# Shaping a nanobody against a Sciscionella NTF2 family protein

The target is a nuclear transport factor 2 family protein from Sciscionella, and the binder is a nanobody (VHH). All structures and effects on binding described here come from computation, not experiment.

Target: MSNTPNAGQVLRNCVELLEQGQFTEAIERYYADDVVVEHAFGIADPSRWEGKRALLEHLANAGPSTAREFHVRNVVLYEGADPEVAIVEWDTEGVSAVGKPFKAANLLVARVRGGRIVHSRDYHDHLRLAAANDALPGLVEALS

Starting nanobody: EVQLVESGGGLVQAGGSLRLSCVASGIIDDLYLMAWYRQPPGNERDWVATINGENIRYADSVKGRFTVSRDNAKNTLYLQMNSLEPEDTATYYCWDFNLLIWGQGTLVTVSS

Computed backbone of the complex, before any changes:
Amino acid sequence: MSNTPNAGQVLRNCVELLEQGQFTEAIERYYADDVVVEHAFGIADPSRWEGKRALLEHLANAGPSTAREFHVRNVVLYEGADPEVAIVEWDTEGVSAVGKPFKAANLLVARVRGGRIVHSRDYHDHLRLAAANDALPGLVEALS
Amino acid sequence: EVQLVESGGGLVQAGGSLRLSCVASGIIDDLYLMAWYRQPPGNERDWVATINGENIRYADSVKGRFTVSRDNAKNTLYLQMNSLEPEDTATYYCWDFNLLIWGQGTLVTVSS
Repeated sequence: MSNTPNAGQVLRNCVELLEQGQFTEAIERYYADDVVVEHAFGIADPSRWEGKRALLEHLANAGPSTAREFHVRNVVLYEGADPEVAIVEWDTEGVSAVGKPFKAANLLVARVRGGRIVHSRDYHDHLRLAAANDALPGLVEALS
Repeated sequence: EVQLVESGGGLVQAGGSLRLSCVASGIIDDLYLMAWYRQPPGNERDWVATINGENIRYADSVKGRFTVSRDNAKNTLYLQMNSLEPEDTATYYCWDFNLLIWGQGTLVTVSS
């Protein structure tokens, strides 16, 4: 039996850190140095990060660092026939920088090699996040 | 910590002009999808303009008088405000849709 963890095991361990609010440690431990992360519903260009350093810098300046409260909840993991691929969905719950509560659904499709995430395609609810920050009208106009 | 810092506000007579700046302090991506909002005294924050790449959209109340521009080399978003009216009096804020942050605002007062 192989001792190399499959994608499900890697993501399960990663998500445990995310549920504890340890976002930086989760990325440091479970993402490859040359990881590629894409935001499938990304509104802006770029919506892609190449390398763990770029991803960590983005996280430090957005998401958990800008909200008053930011929590990962209701995590569900899916494993398929390809042992390199796993899917996780979760809710982000919290309070925005302007004090509005929010709940937004998220999904991530990861490819894992050598016990680390090498590619991640992330799906976030950018409209709900803009609405929670009182910025939705400007986003609607941007997409019109 | 990344911050958006607005500046250039002040007191101006009706018919005058001001240019506001929004400087992104710290290391960030290009200022690709951003907006200007304003909050008149005692009122809600109103959308003014959005820049999405090269596309710029304006609220009807400011079309033809306000112009948005961007200088990515300086990490600065600008709002050129011409033909100012007393109804333009507000605290002006910039917003970054990727970083989900507001600036702290700069006050514009237009006297008659």

Residues are numbered sequentially along each chain, not by an antibody scheme.

The starting nanobody lies against the target's C-terminal helical region. Its Y37, T50, N52 and W102 hydrogen-bond to the target backbone, while its R57 forms a salt bridge with target E141. In CDR3, W95 and F97 flank target A135, and L99, L100 and I101 reach target N61, L129 and T66, respectively. CDR1 meets the target's I43–D45 loop.

Each mutant is built on and compared with the template, the best design so far.

## F97L/L99Y

What happens when CDR3 trades a ring at 97 for one at 99?

Result: Predicted binding falls sharply. In the template, F97 rests on target A135, G138 and L139, and L99 on target N61. The mutant has no reliable modelled placement, so its contacts are unknown.

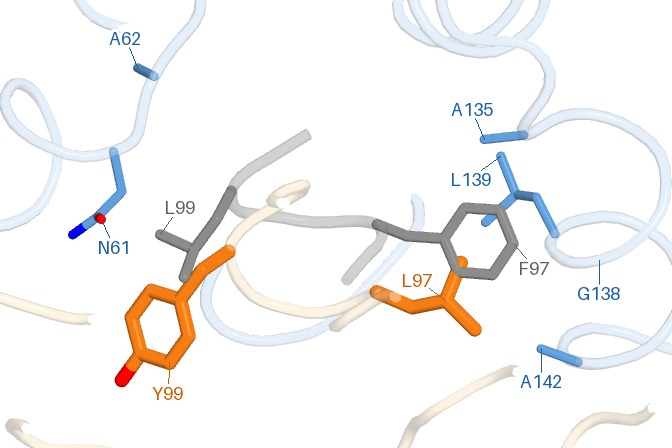
F97L/L99Y near target N61, A135 and L139, with old side chains gray, new ones orange and target residues blue. Throughout, dashed lines are the polar contacts of just the one model drawn; the discussion ignores those that don't recur across predictions.

## T50K/L99Y

How does the same tyrosine fare with a lysine in CDR2?

Result: This pair is predicted to diminish binding greatly, and its position on the target is uncertain. The short T50 hydrogen-bonds to the backbone of target G138, which a long, charged lysine may not manage. L99Y could also be responsible.

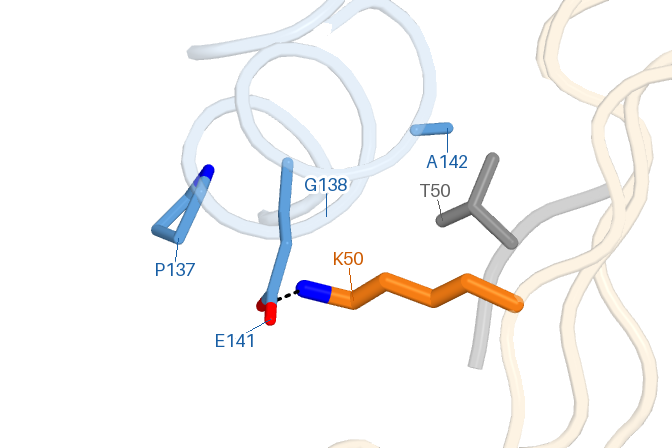
T50K beside target G138, E141 and A142.

## T50W/F97L

Can position 50 take tryptophan while 97 becomes leucine?

Result: Binding is predicted to diminish steeply, with no dependable model of the complex. Both original residues touch target G138, so one patch faces added bulk and the loss of a ring at once.

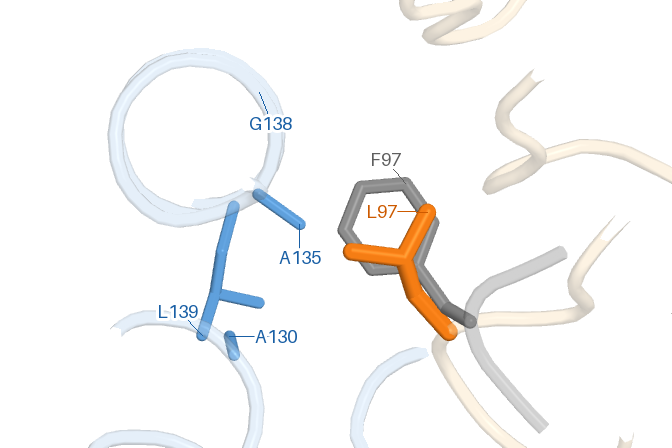
F97L beside target A135, G138 and L139.

## L33Y/L99F

What do aromatic rings in place of two leucines do?

Result: They are predicted to diminish binding severely. L33 contacts target I43 and A44, and L99 target N61. The rings may be too bulky, but the mutant's placement is too uncertain to tell.

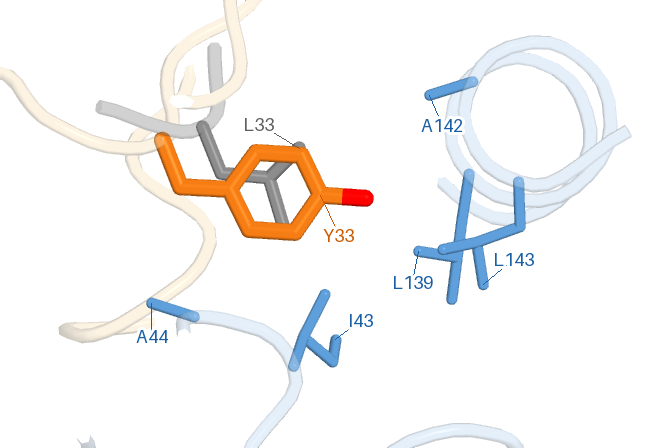
L33Y near target I43, A44 and L139.

## T50M/W95Y

How do methionine at 50 and a smaller aromatic at 95 fare?

Result: A large drop in binding is predicted, and no trustworthy arrangement emerges. Methionine lacks threonine's hydroxyl, and tyrosine offers less surface than W95 lays against target N133 and A135. Either could matter.

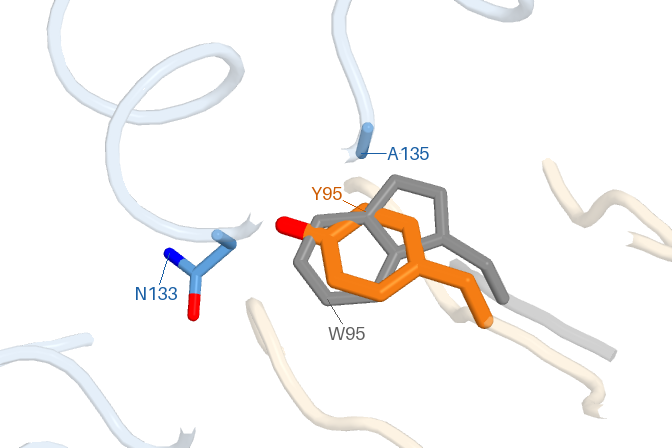
W95Y beside target N133 and A135.

## L100I

Does side-chain branching matter at this CDR3 position?

Result: Predicted binding is essentially unchanged, so L100 stays. Isoleucine keeps the contact with target L129, as suits a similar hydrophobic residue. A new backbone hydrogen bond to target T66 and a contact between binder Y32 and target A44 bring no net gain.

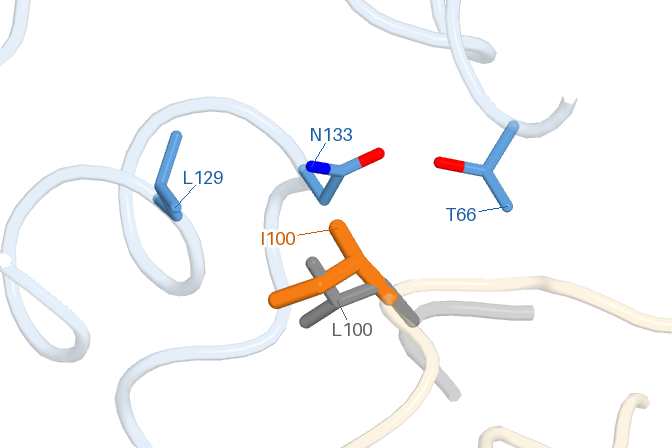
L100I near target T66, L129 and N133.

## D29L/L99V

What follows from removing a CDR1 charge and shortening residue 99?

Result: The pair is predicted to diminish binding. D29 only grazes target P46 and W49, and leucine only grazes target E57 and H58. V99 still meets target N61 and adds a backbone hydrogen bond to target T66, so the contacts do not explain the loss.

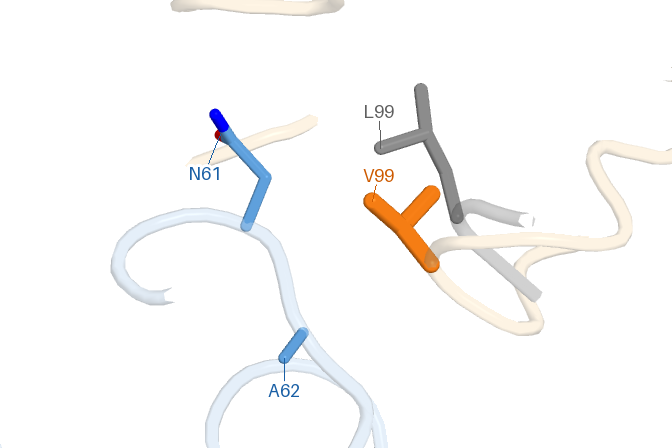
L99V beside target N61 and A62.

## L100F

What does an aromatic ring do at position 100?

Result: It is predicted to boost binding, and this mutant becomes the template. Leucine meets only target L129, whereas phenylalanine also reaches target I43, H126 and A130, probably filling a largely hydrophobic patch more fully. Binder V2 gains a backbone hydrogen bond to target N61, though binder N52, L99 and I101 each lose a contact.

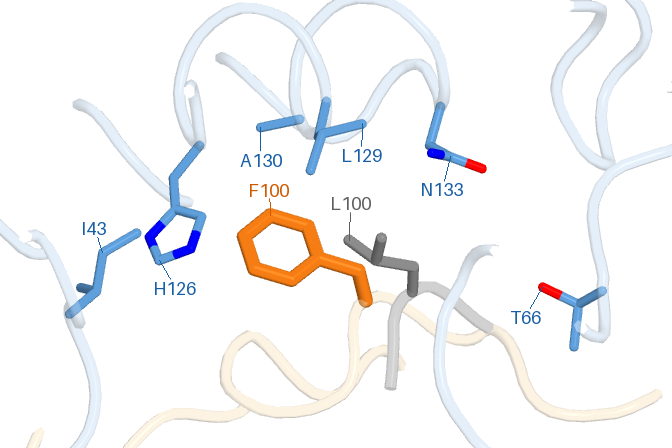
L100F among target I43, H126, L129 and A130.

## L99M

How does a more flexible side chain behave at 99?

Result: It leaves predicted binding about level and is not kept. In this template, L99 lies against target H58 and shares a backbone-to-backbone hydrogen bond with target G63. Methionine, similarly sized and nonpolar, preserves both.

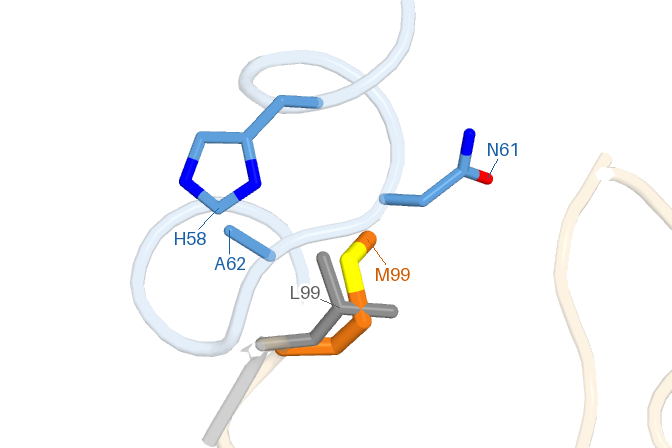
L99M near target H58, N61 and A62.

## L33Y

What does tyrosine at 33 do by itself?

Result: L33Y is predicted to diminish binding. Leucine now contacts only target I43, while tyrosine touches both I43 and A44, and binder I101 regains target T66. These added contacts do not account for the decline; the larger, more polar ring may fit less comfortably.

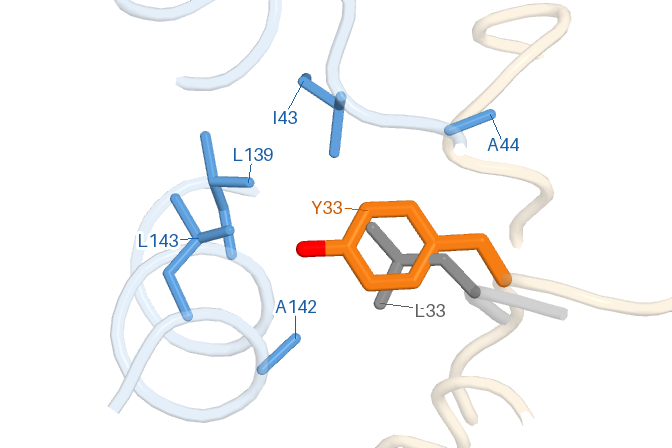
L33Y near target I43, A44 and A142.

## R57V

What happens when valine replaces the CDR2 arginine?

Result: Little change in binding is predicted, and R57 stays. Valine gives up the salt bridge with target E141 and merely brushes E141 and A142. Binder W47 loses target P137, while binder I101 picks up target T66. The salt bridge appears dispensable here.

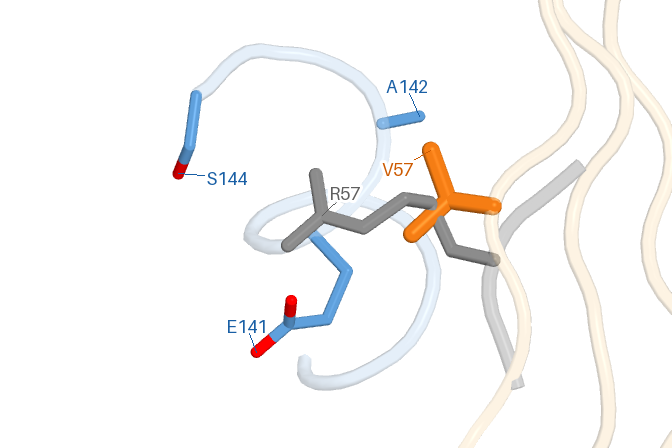
R57V near target E141, A142 and S144.

## T50H/W95N

Do different polar side chains suit positions 50 and 95?

Result: Together they are predicted to diminish binding drastically, leaving the binding mode unresolved. Histidine may crowd target G138 and A142, where threonine fits, and asparagine cannot match tryptophan's broad face against target N133 and A135.

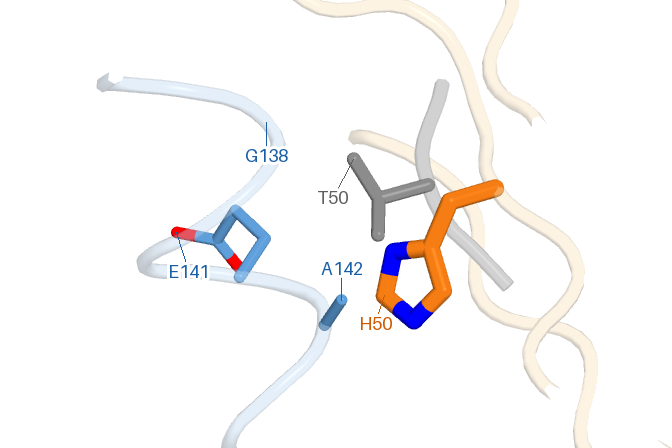
T50H beside target G138, E141 and A142.

## L33T/R57Y

What about threonine at 33 with tyrosine at 57?

Result: Predicted binding plunges, and the complex cannot be modelled with confidence. Since valine is tolerated at 57, losing the salt bridge to target E141 is unlikely to be the whole cause. Tyrosine's bulk or poorer hydrophobic contact between residue 33 and target I43 may contribute.

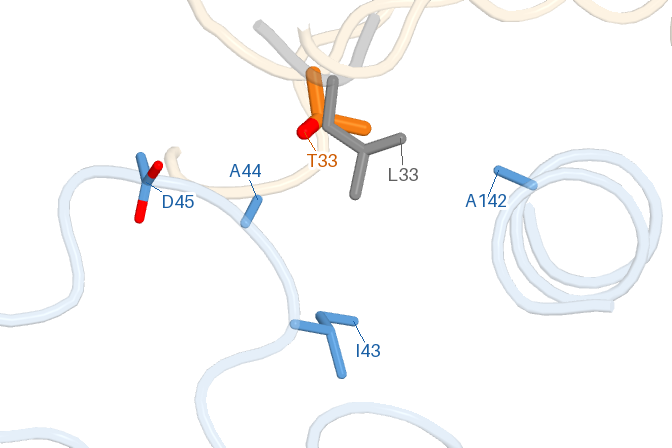
L33T near target I43, A44 and D45.

## R57L/F97V

How do aliphatic residues serve at 57 and 97?

Result: This combination is predicted to diminish binding heavily and yields no credible placement. The neutral R57V casts more suspicion on F97V, which removes the ring lying on target G138 and L139, but neither mutation is tested alone.

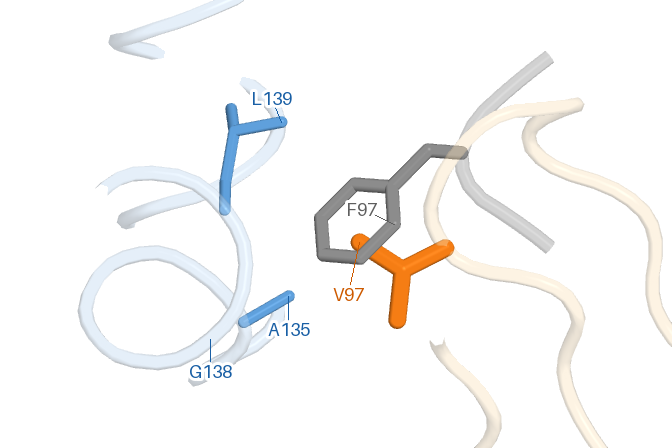
F97V beside target A135, G138 and L139.

## D29E/F97Y

What comes of lengthening the acid at 29 and adding a hydroxyl at 97?

Result: A boost in binding is predicted, and both mutations enter the template. D29 has no steady contact, but the longer E29 reaches target P46 and hydrogen-bonds to target W49. Y97 keeps target G138 and L139, adds I43 and A135, and hydrogen-bonds to the backbone of A135 and L139.

Elsewhere, binder N98 gains a hydrogen bond to the backbone of target P46, and binder N52 replaces T50 against target A142. Both mutations plausibly help, but their shares cannot be separated.

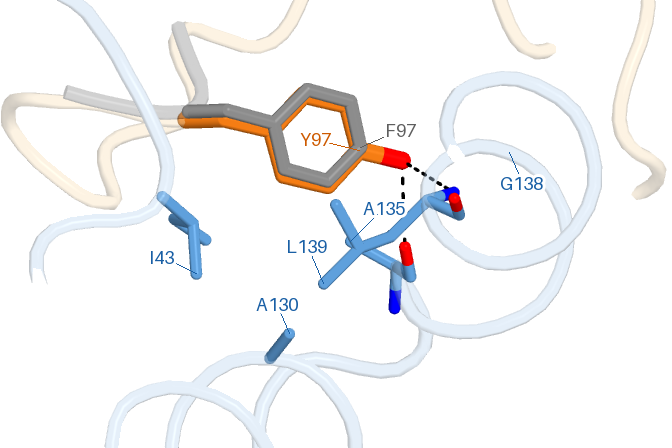
F97Y among target I43, A135, G138 and L139.

## Y32E/N98G

What if 32 becomes acidic and 98 loses its side chain?

Result: The pair is predicted to boost binding and is carried forward. Y32 rests on target D45, which E32 scarcely reaches. G98 largely gives up asparagine's contact with target A44 and loses its hydrogen bond to target P46. Binder N52 loses target A142, and binder L99 its bond to target G63. These losses do not explain the gain, though glycine might ease strain in CDR3.

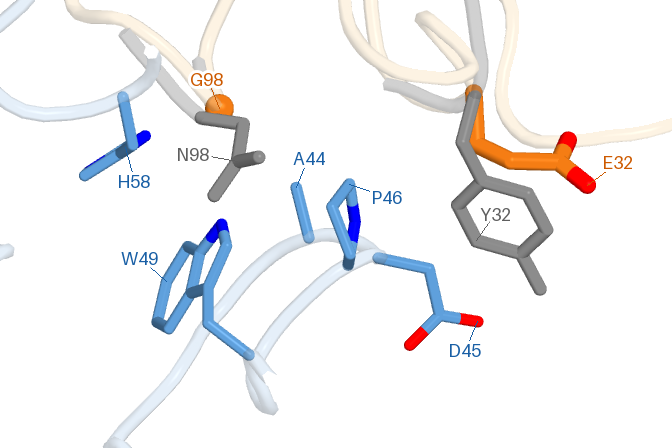
Y32E/N98G near target A44, D45, P46 and H58.

## I28M/F100L

What happens if 100 returns to leucine alongside methionine at 28?

Result: Predicted binding holds roughly steady, so the template stands. M28 loosens the contact with target E57, L100 retains only target L129, and binder V2 loses its bond to target N61. New contacts from binder E32, Y97 and L99 to target D45, A130 and A62, respectively, may compensate. The advantage of F100 may therefore depend on its surroundings.

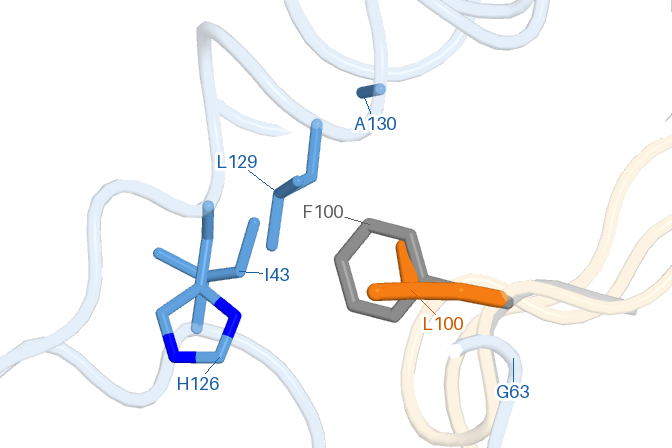
F100L near target I43, H126, L129 and A130.

## R57N/Y97R

Can arginine serve at 97, with asparagine at 57?

Result: The mutant is predicted to diminish binding markedly and has no reliable placement. R57 gives way to a shorter residue opposite target E141. More suggestively, a flexible, charged chain replaces the ring nestled among target I43, A135, G138 and L139, although its effect is not isolated.

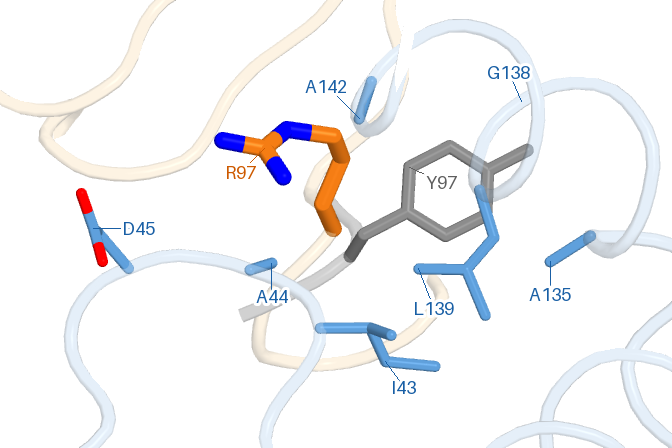
Y97R near target I43, A135, G138 and L139.

## What this target wants from a binder

The best design carries D29E/Y32E/F97Y/N98G/L100F. It is predicted to bind far better than the start, with a confidently modelled interface.

Final nanobody: EVQLVESGGGLVQAGGSLRLSCVASGIIEDLELMAWYRQPPGNERDWVATINGENIRYADSVKGRFTVSRDNAKNTLYLQMNSLEPEDTATYYCWDYGLFIWGQGTLVTVSS

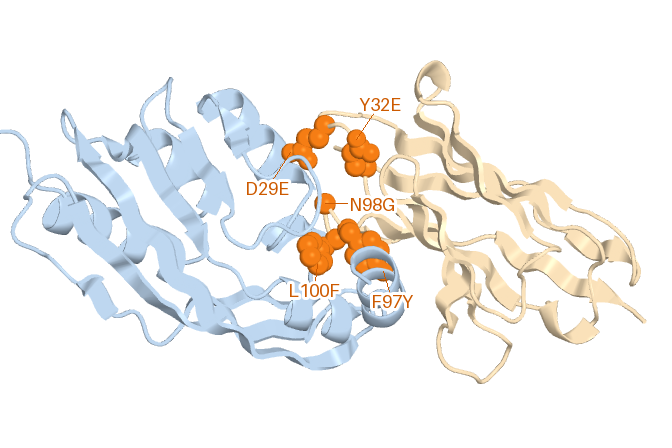
The final complex, with the target pale blue, the binder pale orange and side chains that differ from the start as orange spheres.

The predictions favor aromatic cover of the target's C-terminal region, with hydrogen bonds to its backbone. Binder Y97 supplies both, supported by W95 on target N133 and A135 and by hydrogen bonds from binder Y37, T50 and W102. Position 100 suits a hydrophobic residue against target L129, with phenylalanine reaching furthest.

At the binder's edge, they favor E29, bonded to target W49 and H58, and E32 with G98, though each is tested only as part of a pair. Leucine suits 33, leucine or methionine suits 99, and 57 accepts valine as well as arginine.

The predictions argue against tyrosine at 33. They also discourage larger residues at 50, smaller ones at 95, nonaromatic ones at 97 and rings at 99, although those warnings all rest on double mutants.